The target is an ASCH domain-containing protein from Klosneuvirus KNV1, possibly one domain of the full protein. Its site combines a partly hydrophobic helical surface with neighbouring loops that carry charged and aromatic side chains.

Target sequence: MNTNYKKMYLELSGGKRKKMKKKYPNRLNINNNKMEKYTLSVDEPWFSLISLGLKTIEGRLNKGLFKKMEIGDIVKWTNDKFGSRNVLTKIINKTEYKTFEEYLTDKTLEKCLPSIKEMSNGLSVYFTYYTKEQESEFGVVAITLEVIKD

Starting binder, a 76-residue helical minibinder: DIEEEIIEILRKAAKGDPNPEEFPRMLKEFFGNLLKELANSNPKDRETIIRAMEIVVRLNSEFERLENKKKKKKDQ

The predicted pose of the binder on its target:
């Protein structure tokens, strides 16, 4: 029992870290002293893939903030799964689709969901978050992201 | 399947784990190492690294679920 856990720990471990305090901004930023117009969350591993520039396309329902977003807008992406992390991106393109399948076909799985090779698996990622009814009602918006380096 | 094997190991470890803070810390460190590997990776290696990152995220979520289950049973 403890031997199996210790073995798993050794196989997975690469170092030691202290815990850090976290802060969670999750609303439209109206402060003129900040670069970003929007602050939004995105799950791992998609957050890390965006931060490394490997995932360059984000696809969402074409509603709310995503419907209002414009080319040139700066989005701060956040994720708190493994510590508080964020990355700034600039929207350099915006394209609308009727379905997630049209979106993935046009933008490619490689740019939208790096590591996923099958269309059915790619669609499954989005339908974990959205329904077919929402897709039909709102459609899909794809934004192309350019990571802003320090 | 590698995913299922790792999740089963986690379930067994969570039942007998002596320190619930140590396992999340271990997962965080492992994820950080995978992130460093991904940043320096060849395209041919990326799928494997990203899949490992997904497994670590799932393990963390399952661990949190099992810890919540322990709290409920302890309160009974």
């Amino acid at each position: 029992m403890n031997t199996n856990y210790k073995k798993m720990y050794l196989e997975l471990s690469g170092g030691k870290r202290k815990k850090m305090k976290k802060k969670y901004p999750n609303r439209l930023n109206i402060n003129n002293n900040k670069m970003e117009k929007y602050t939004l969350s995105v799950d791992e591993p998609w957050f890390s893939l965006i931060s490394l520039g490997l995932k360059t396309i984000e696809g969402r329902l074409n509603k709310g903030l995503f419907k209002k977003m414009e080319i040139g807008d700066i989005v701060k992406w956040t994720n708190d799964k493994f510590g508080s992390r964020n990355v700034l991106t600039k929207i350099i393109n915006k394209t609308e689709y009727k379905t997630f399948e049209e979106y993935l076909t046009d933008k490619t799985l490689e740019k939208c969901l790096p590591s996923i090779k099958e269309m059915s698996n790619g669609l499954s990622v989005y339908f974990t978050y959205y329904t077919k009814e929402q897709e039909s009602e709102f459609g899909v918006v794809a934004i192309t992201l350019e990571v802003i380096k320090d | 399947d590698i995913e299922e094997e790792i999740i089963e190991i986690l379930r067994k470890a969570a039942k007998g784990d002596p320190n619930p803070e140590e396992f999340p810390r271990m997962l965080k460190e492992f994820f950080g190492n995978l992130l460093k590997e991904l940043a320096n990776s060849n395209p041919k290696d990326r799928e494997t690294i990203i899949r490992a990152m997904e497994i670590v995220v799932r393990l963390n979520s399952e661990f949190e679920r099992l810890e919540n289950k322990k709290k409920k049973k302890k309160d009974q």

Every structure and binding verdict here comes from computation, not experiment. Each round makes substitutions in the reference, the best binder so far, which is replaced only when a variant improves on it.

Problem 1. Binder Lys28 and Asn60 rest on target Phe82, which binder Leu27 only grazes. Is predicted binding preserved, improved or reduced following L27S, K28L and N60Y?

Solution. Reduced. Leu28 and Tyr60 keep the Phe82 contact and Tyr60 adds target Lys81, but the binder shifts and its Val56 leaves Phe82. No single substitution can be blamed.

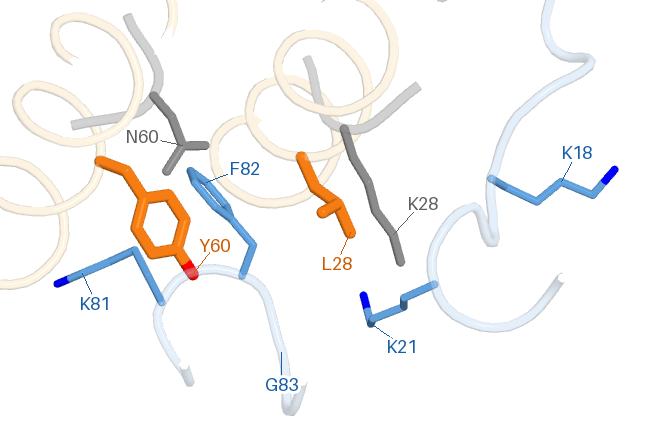
K28L and N60Y near target Lys81 and Phe82, with old side chains gray, new ones orange and target residues blue. The close-ups each come from a single predicted structure, whose polar contacts are dashed; the description keeps to bonds found in a majority of the models.

Problem 2. Binder Leu38 packs against target Leu52 and Leu54, binder Leu59 meets target Met8, and binder Glu21 has no steady partner. How does the E21V, L38Q, L59Q variant fare against the reference?

Solution. It is predicted to fare far worse, with no reliable binding arrangement. Polar glutamines are probably poor replacements for leucines facing greasy side chains.

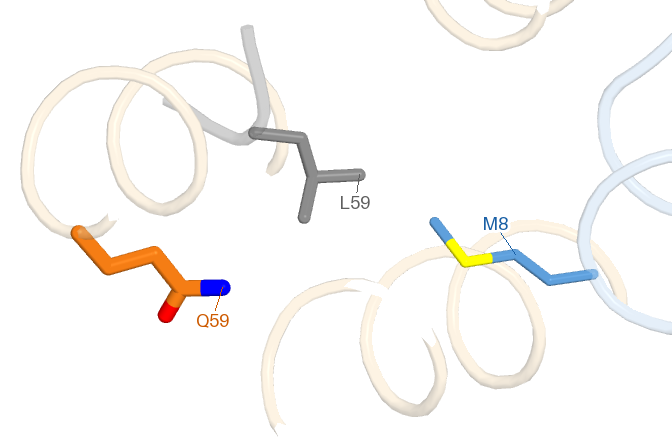
L59Q beside target Met8.

Problem 3. Binder Ala39 sits on target Leu52, binder Glu29 brushes target Arg17, and binder Ala13 makes no lasting contact. Predict the direction in which A13I, E29P and A39P shift affinity.

Solution. Downward; predicted affinity drops sharply. Pro39 still meets Leu52, while Pro29 and Ile13 have no partner. Proline lacks the backbone NH that a helix needs, so these prolines may distort the binder's second helix.

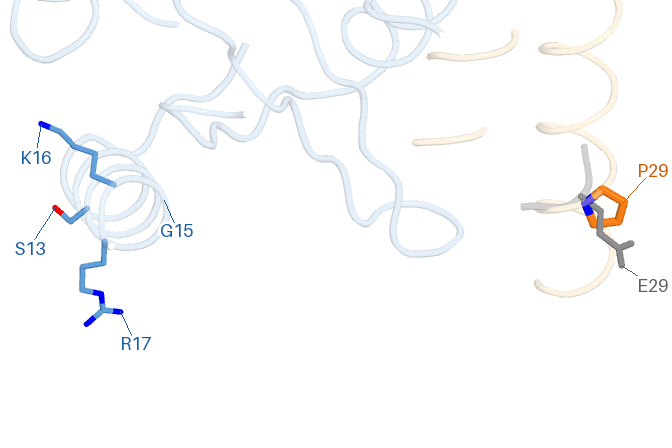
E29P near target Lys16 and Arg17.

Problem 4. Binder Phe31 lies against target Glu44 and Phe82, binder Glu47 forms a salt bridge with target Lys117, and binder Glu67 has no steady contact. With F31Y, E47D and E67L, would binding get stronger?

Solution. Yes, it is predicted to strengthen, and this variant becomes the reference. Tyr31 keeps the ring packing and adds a hydrogen bond to Glu44. The shorter Asp47 retains the bridge and packs against target Ser115, while Leu67 stays off the target. Either interface change could explain the gain.

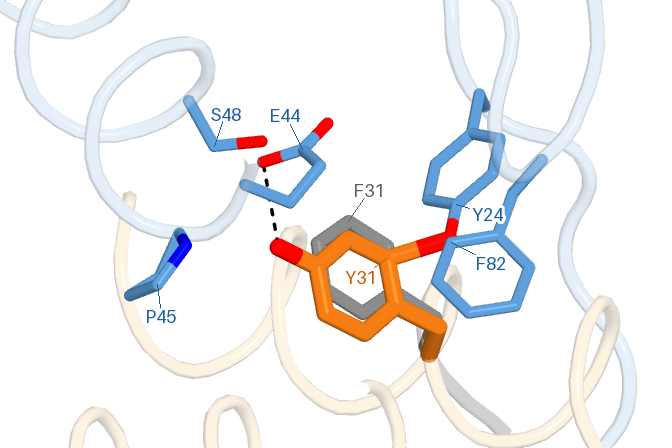
F31Y among target Glu44, Pro45, Ser48 and Phe82.

Problem 5. Binder Ile2, Glu62 and Arg65 have no steady hold on the target. Would I2V, E62A and R65K make a stronger or weaker binder?

Solution. Neither; the prediction is comparable. The new residues also stay clear, and a salt bridge between binder Glu64 and target Lys81 brings no evident gain.

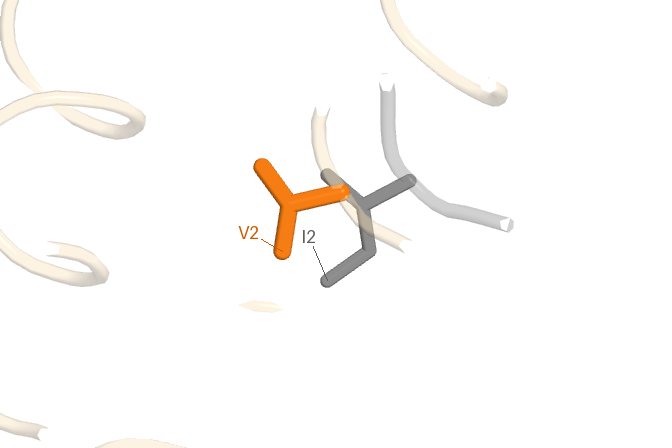
I2V, with no target residue close enough to draw.

Problem 6. Binder Met53 packs against target Pro45, while binder Glu3 and Lys36 lack regular partners. Is predicted binding preserved, improved or reduced following E3G, K36P and M53E?

Solution. Greatly reduced, and the complex cannot be modelled with confidence. Glu53 would press a charge against a nonpolar ring, and Pro36 interrupts the second helix. Either could be responsible.

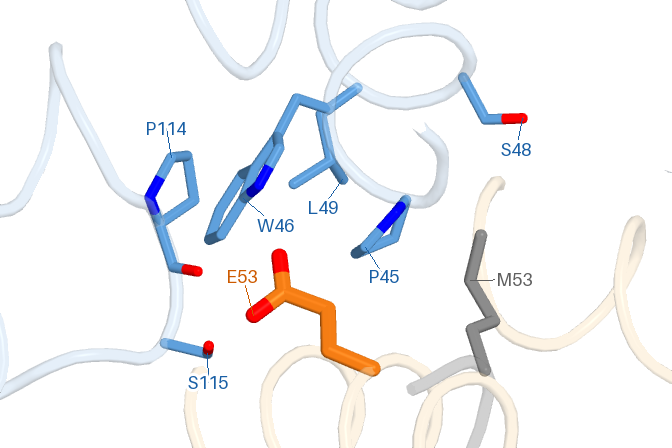
M53E near target Pro45, Trp46 and Leu49.

Problem 7. Binder Arg58 skims target Met8, and binder Leu10 and Arg65 make no steady contact. How does the L10I, R58L, R65K variant fare?

Solution. About equally, by prediction. None of the new side chains engages the target, and a new hydrogen bond from binder Glu54 to target Ser115 makes no clear difference.

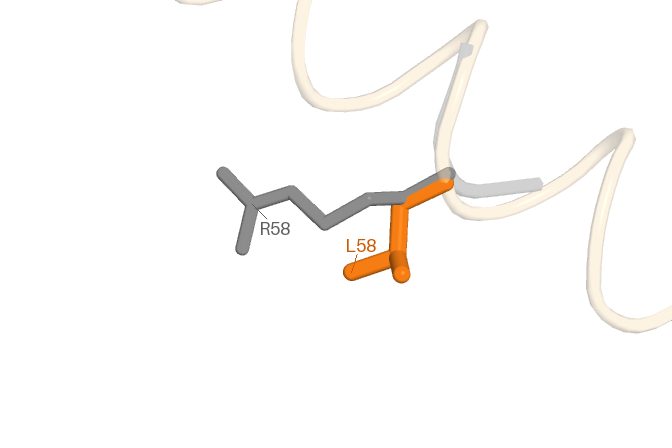
R58L, with no target residue in drawing range.

Problem 8. Binder Asp1, Leu10 and Phe63 all lack steady target contacts. Which way do D1E, L10G and F63Y shift affinity?

Solution. Neither way; predicted affinity is about unchanged. The replacements remain off the interface. Binder Val56 slips from target Phe82, suggesting that this contact is dispensable.

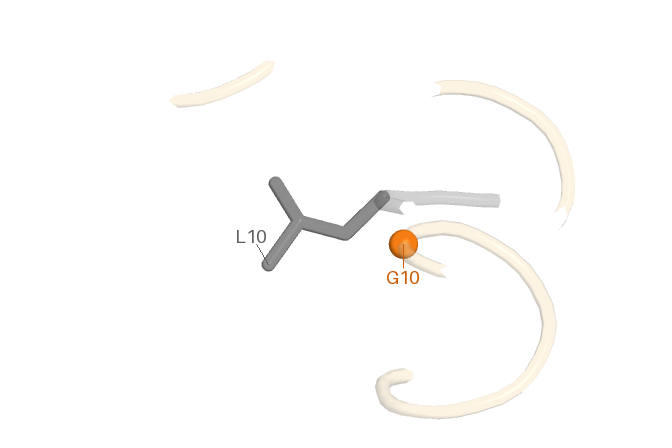
L10G, with no target residue near enough to show.

Problem 9. Binder Glu54 lies on target Pro45, binder Ser61 now only grazes target Lys81, and binder Asn68 has no partner. With E54M, S61D and N68L, would binding get stronger?

Solution. Yes, stronger binding is predicted, and this becomes the reference. Met54 covers target Trp46 as well as Pro45, Asp61 forms a salt bridge with Lys81, and Leu68 stays free. As the binder shifts, its Arg51 hydrogen-bonds to the backbone of target Ser115 and its Val57 reaches Lys81. A flexible hydrophobe on the rings and an acid beside the lysine both plausibly help.

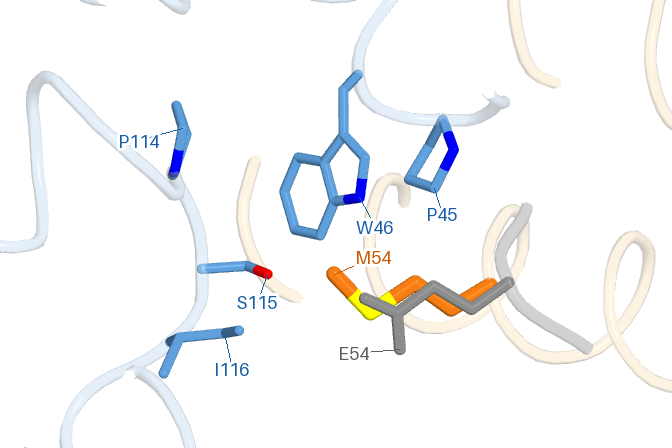
E54M beside target Pro45 and Trp46.

Problem 10. Binder Arg46 leans on target Leu54, binder Arg51 bonds to the target's Ser115 backbone, and binder Asp1 is free. Would D1S, R46K and R51Q make a stronger or weaker binder?

Solution. Neither, as modelled. Lys46 offers Leu54 a similar aliphatic stem, Gln51 packs against Ser115 and hydrogen-bonds to it, and Ser1 stays free. The replacements appear to do the same jobs.

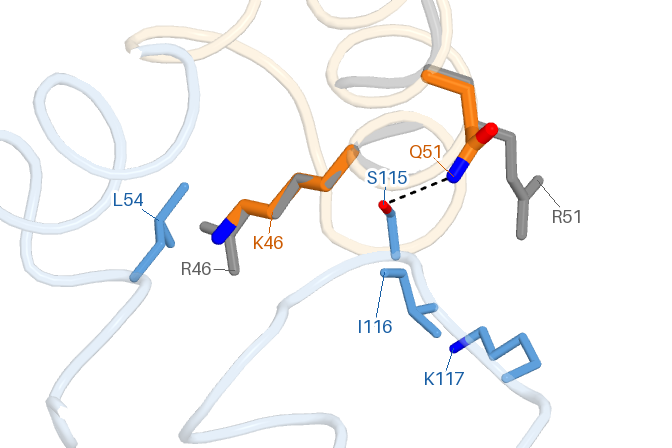
R51Q and R46K with target Leu54 and Ser115.

Problem 11. Binder Arg51 bonds to target Ser115, binder Asn60 rests on target Phe82, and binder Leu66 has no partner. Is predicted binding preserved, improved or reduced following R51Q, N60Y and L66F?

Solution. Preserved. Gln51 again bonds to Ser115, Tyr60 spans target Lys81 and Phe82, and Phe66 stays clear. This hints that N60Y alone does not explain the decline in round 1, although the reference has since changed.

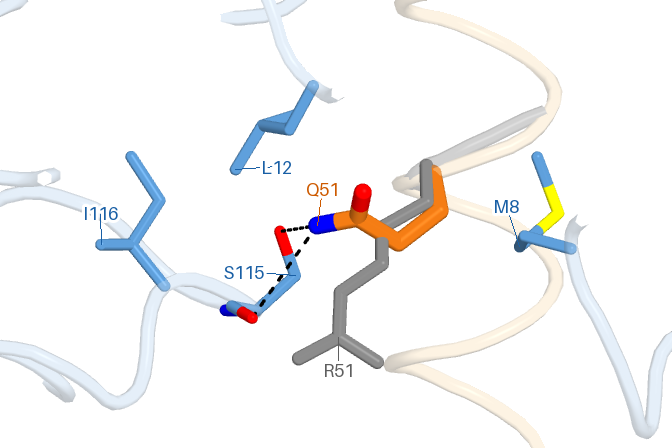
R51Q near target Ser115 and Ile116.

Problem 12. Binder Leu35 now lightly touches target Ser48, Leu52 and Arg85, while binder Gly32 and Leu66 make no steady contact. How does the G32L, L35V, L66F variant fare?

Solution. It is expected to fare about equally. Val35 keeps the light contacts, Leu32 reaches Arg85, and binder Ala39 settles on Leu52. Packing at this edge seems to add little.

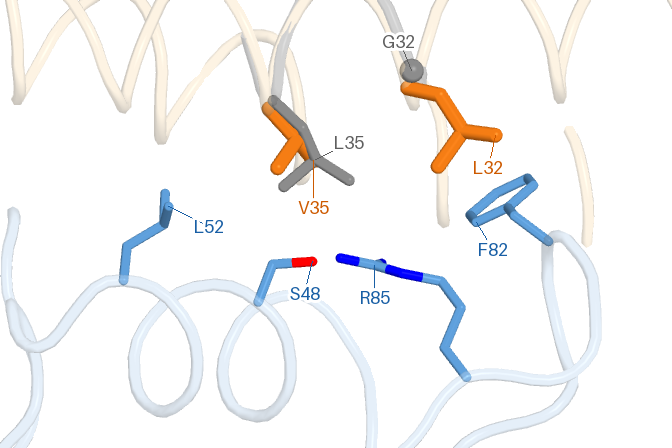
L35V and G32L near target Ser48, Leu52 and Arg85.

Problem 13. Binder Asn60 packs against target Phe82, and binder Leu66 and Lys71 lack partners. Which way do N60Y, L66F and K71A shift affinity?

Solution. Neither way; computed affinity holds roughly level. Tyr60 again adds target Lys81, and Ala71 brushes target Tyr5 and Lys6. Other binder residues meet the target's N-terminal stretch, so more contact does not guarantee a better prediction.

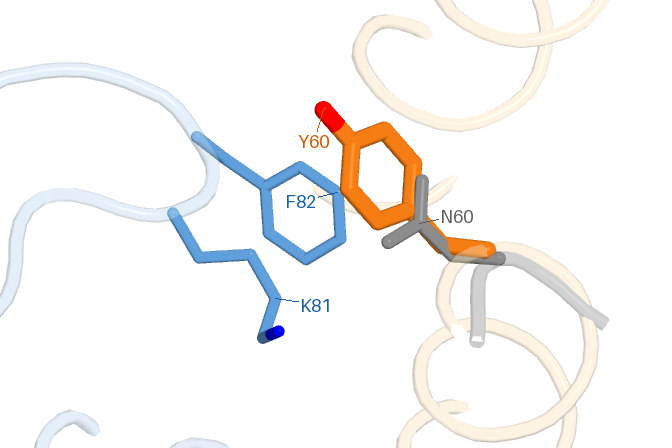
N60Y beside target Lys81 and Phe82.

Problem 14. Binder Tyr31 engages target Glu44 and Phe82, binder Arg46 touches target Leu54, and binder Met54 covers target Pro45 and Trp46. With Y31P, R46K and M54F, would binding get stronger?

Solution. No, it is predicted to weaken drastically, leaving no dependable placement. R46K is tolerated in round 10, so suspicion falls on Pro31, which removes ring and hydroxyl while straining the helix, and on the rigid bulk of Phe54.

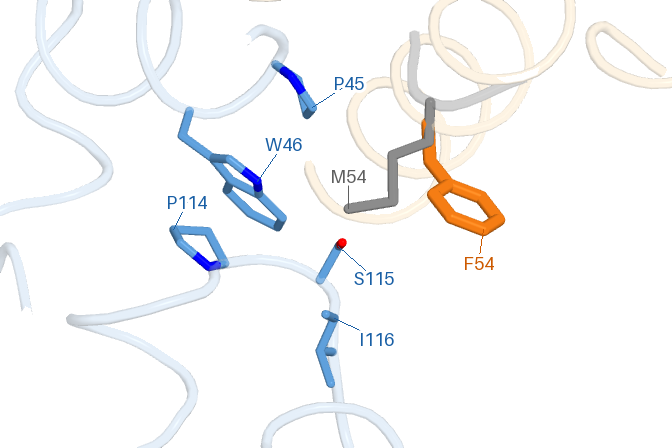
M54F near target Pro45, Trp46 and Ser115.

Problem 15. Binder Arg51 bonds to target Ser115, binder Val57 packs against target Glu44 and Lys81, and binder Asn60 meets target Phe82. Would R51Y, V57I and N60D make a stronger or weaker binder?

Solution. Neither; the prediction is much as before. Ile57 adds target Pro45, and Asp60 forms a salt bridge with Lys81. However, Tyr51 loses Ser115 and binder Met53 leaves Pro45, so gains and losses may cancel.

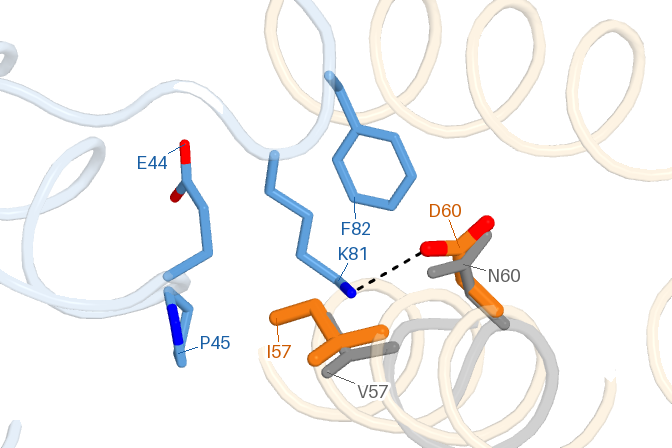
V57I and N60D with target Glu44, Pro45, Lys81 and Phe82.

Problem 16. Binder Tyr31 engages target Glu44 and Phe82, binder Leu38 spans target Leu52 and Leu54, and binder Asp61 pairs with target Lys81. Is predicted binding preserved, improved or reduced following Y31W, L38T and D61I?

Solution. Sharply reduced. Trp31 keeps the old contacts, hydrogen-bonds to target Ser48 and reaches target Pro45. But the smaller Thr38 misses Leu54, Ile61 gives up the salt bridge, and binder Arg51 and Val57 lose Ser115 and Lys81, respectively. These losses probably dominate, though tryptophan's own effect is unresolved.

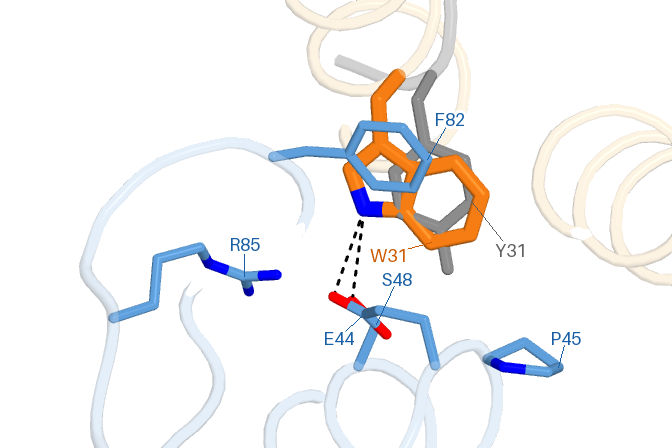
Y31W among target Glu44, Pro45, Ser48 and Phe82.

Problem 17. Binder Ile50 nestles among target Leu49, Pro114 and Ser115, while binder Tyr31 and Arg51 bond to target Glu44 and Ser115, respectively. How does the Y31N, I50F, R51Y variant fare?

Solution. Far worse in the prediction, with no credible docking. Since R51Y is tolerated in round 15, the likelier causes are Asn31 losing the aromatic packing and Phe50 crowding isoleucine's niche.

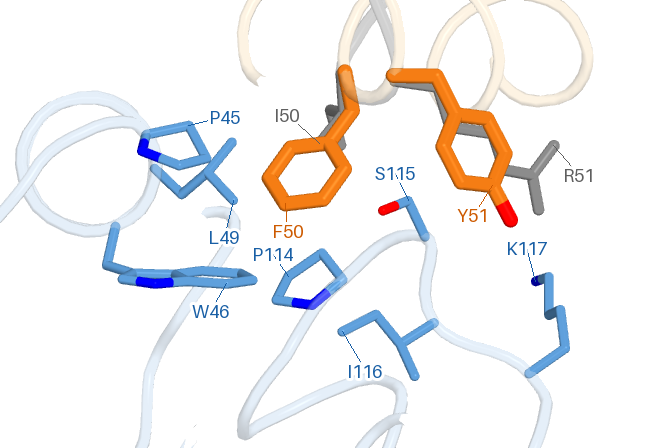
I50F and R51Y near target Leu49, Pro114 and Ser115.

Problem 18. Binder Asp47 pairs with target Lys117 but also lies near target Glu110. Binder Arg51 bonds to target Ser115, and binder Leu35 grazes target Ser48, Leu52 and Arg85. Which way do L35T, D47S and R51K shift affinity?

Solution. Neither way; predicted affinity stays similar. Thr35 still makes light contact, Lys51 only skims Ser115, and Ser47 packs there without the salt bridge. Relief from Glu110's like charge may offset that loss.

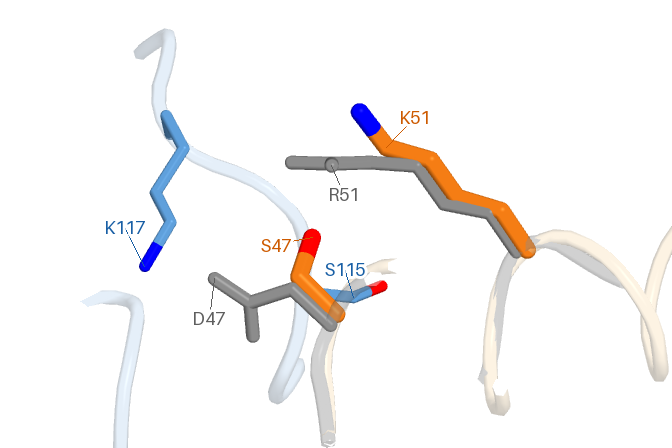
D47S and R51K beside target Ser115 and Lys117.

Problem 19. Binder Leu27 brushes target Phe82, binder Met54 covers target Pro45 and Trp46, and binder Val57 meets target Glu44 and Lys81. With L27K, M54L and V57M, would binding get stronger?

Solution. No, it is expected to weaken greatly. Leu54 in the binder keeps methionine's partners, and Lys27 and Met57 both pack against Phe82. Yet binder Asn60 loses Phe82 and binder Asp61 loses its bridge to Lys81, perhaps because the longer Met57 displaces them.

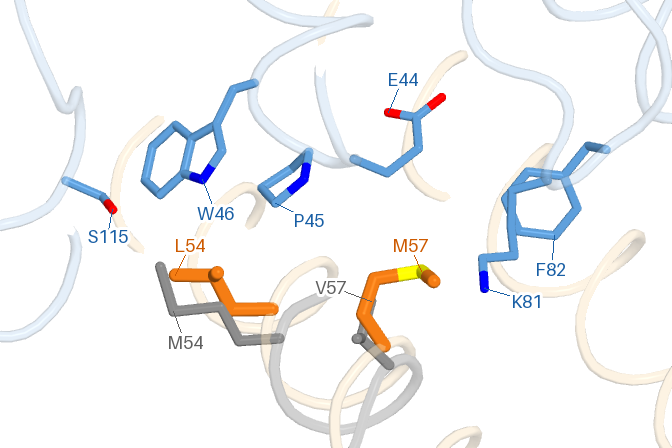
V57M and M54L near target Pro45, Trp46, Lys81 and Phe82.

The best design is the reference from round 9, carrying F31Y, E47D, E54M, S61D, E67L and N68L. Its interface is modelled confidently, and it is predicted to bind far better than the starting binder.

Final sequence: DIEEEIIEILRKAAKGDPNPEEFPRMLKEFYGNLLKELANSNPKDRDTIIRAMMIVVRLNDEFERLLLKKKKKKDQ

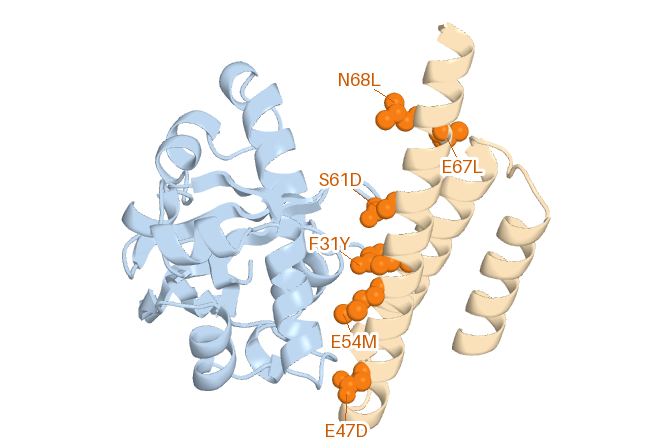
The final complex, with the target pale blue, the binder pale orange and side chains that differ from the start as orange spheres.

Because substitutions come in groups, the preferences at individual positions are inferences. The predictions favor an aromatic residue at binder position 31, with tyrosine able both to pack against target Phe82 and to hydrogen-bond to target Glu44. They favor a hydrophobic face: binder Leu38 against target Leu52 and Leu54, binder Ile50 between target Leu49 and Pro114, and binder Met53 and Met54 over target Pro45, the latter also reaching Trp46. Near target Lys81, they favor valine or isoleucine at binder position 57 and an acid at 61.

Binder positions 35, 46, 47, 51 and 60 are more forgiving, and extra contacts with the target's N-terminal stretch bring no predicted gain. The predictions argue against prolines in the second helix, polar or charged residues on the hydrophobic face, and added bulk that may crowd that face or disturb the salt bridge to target Lys81.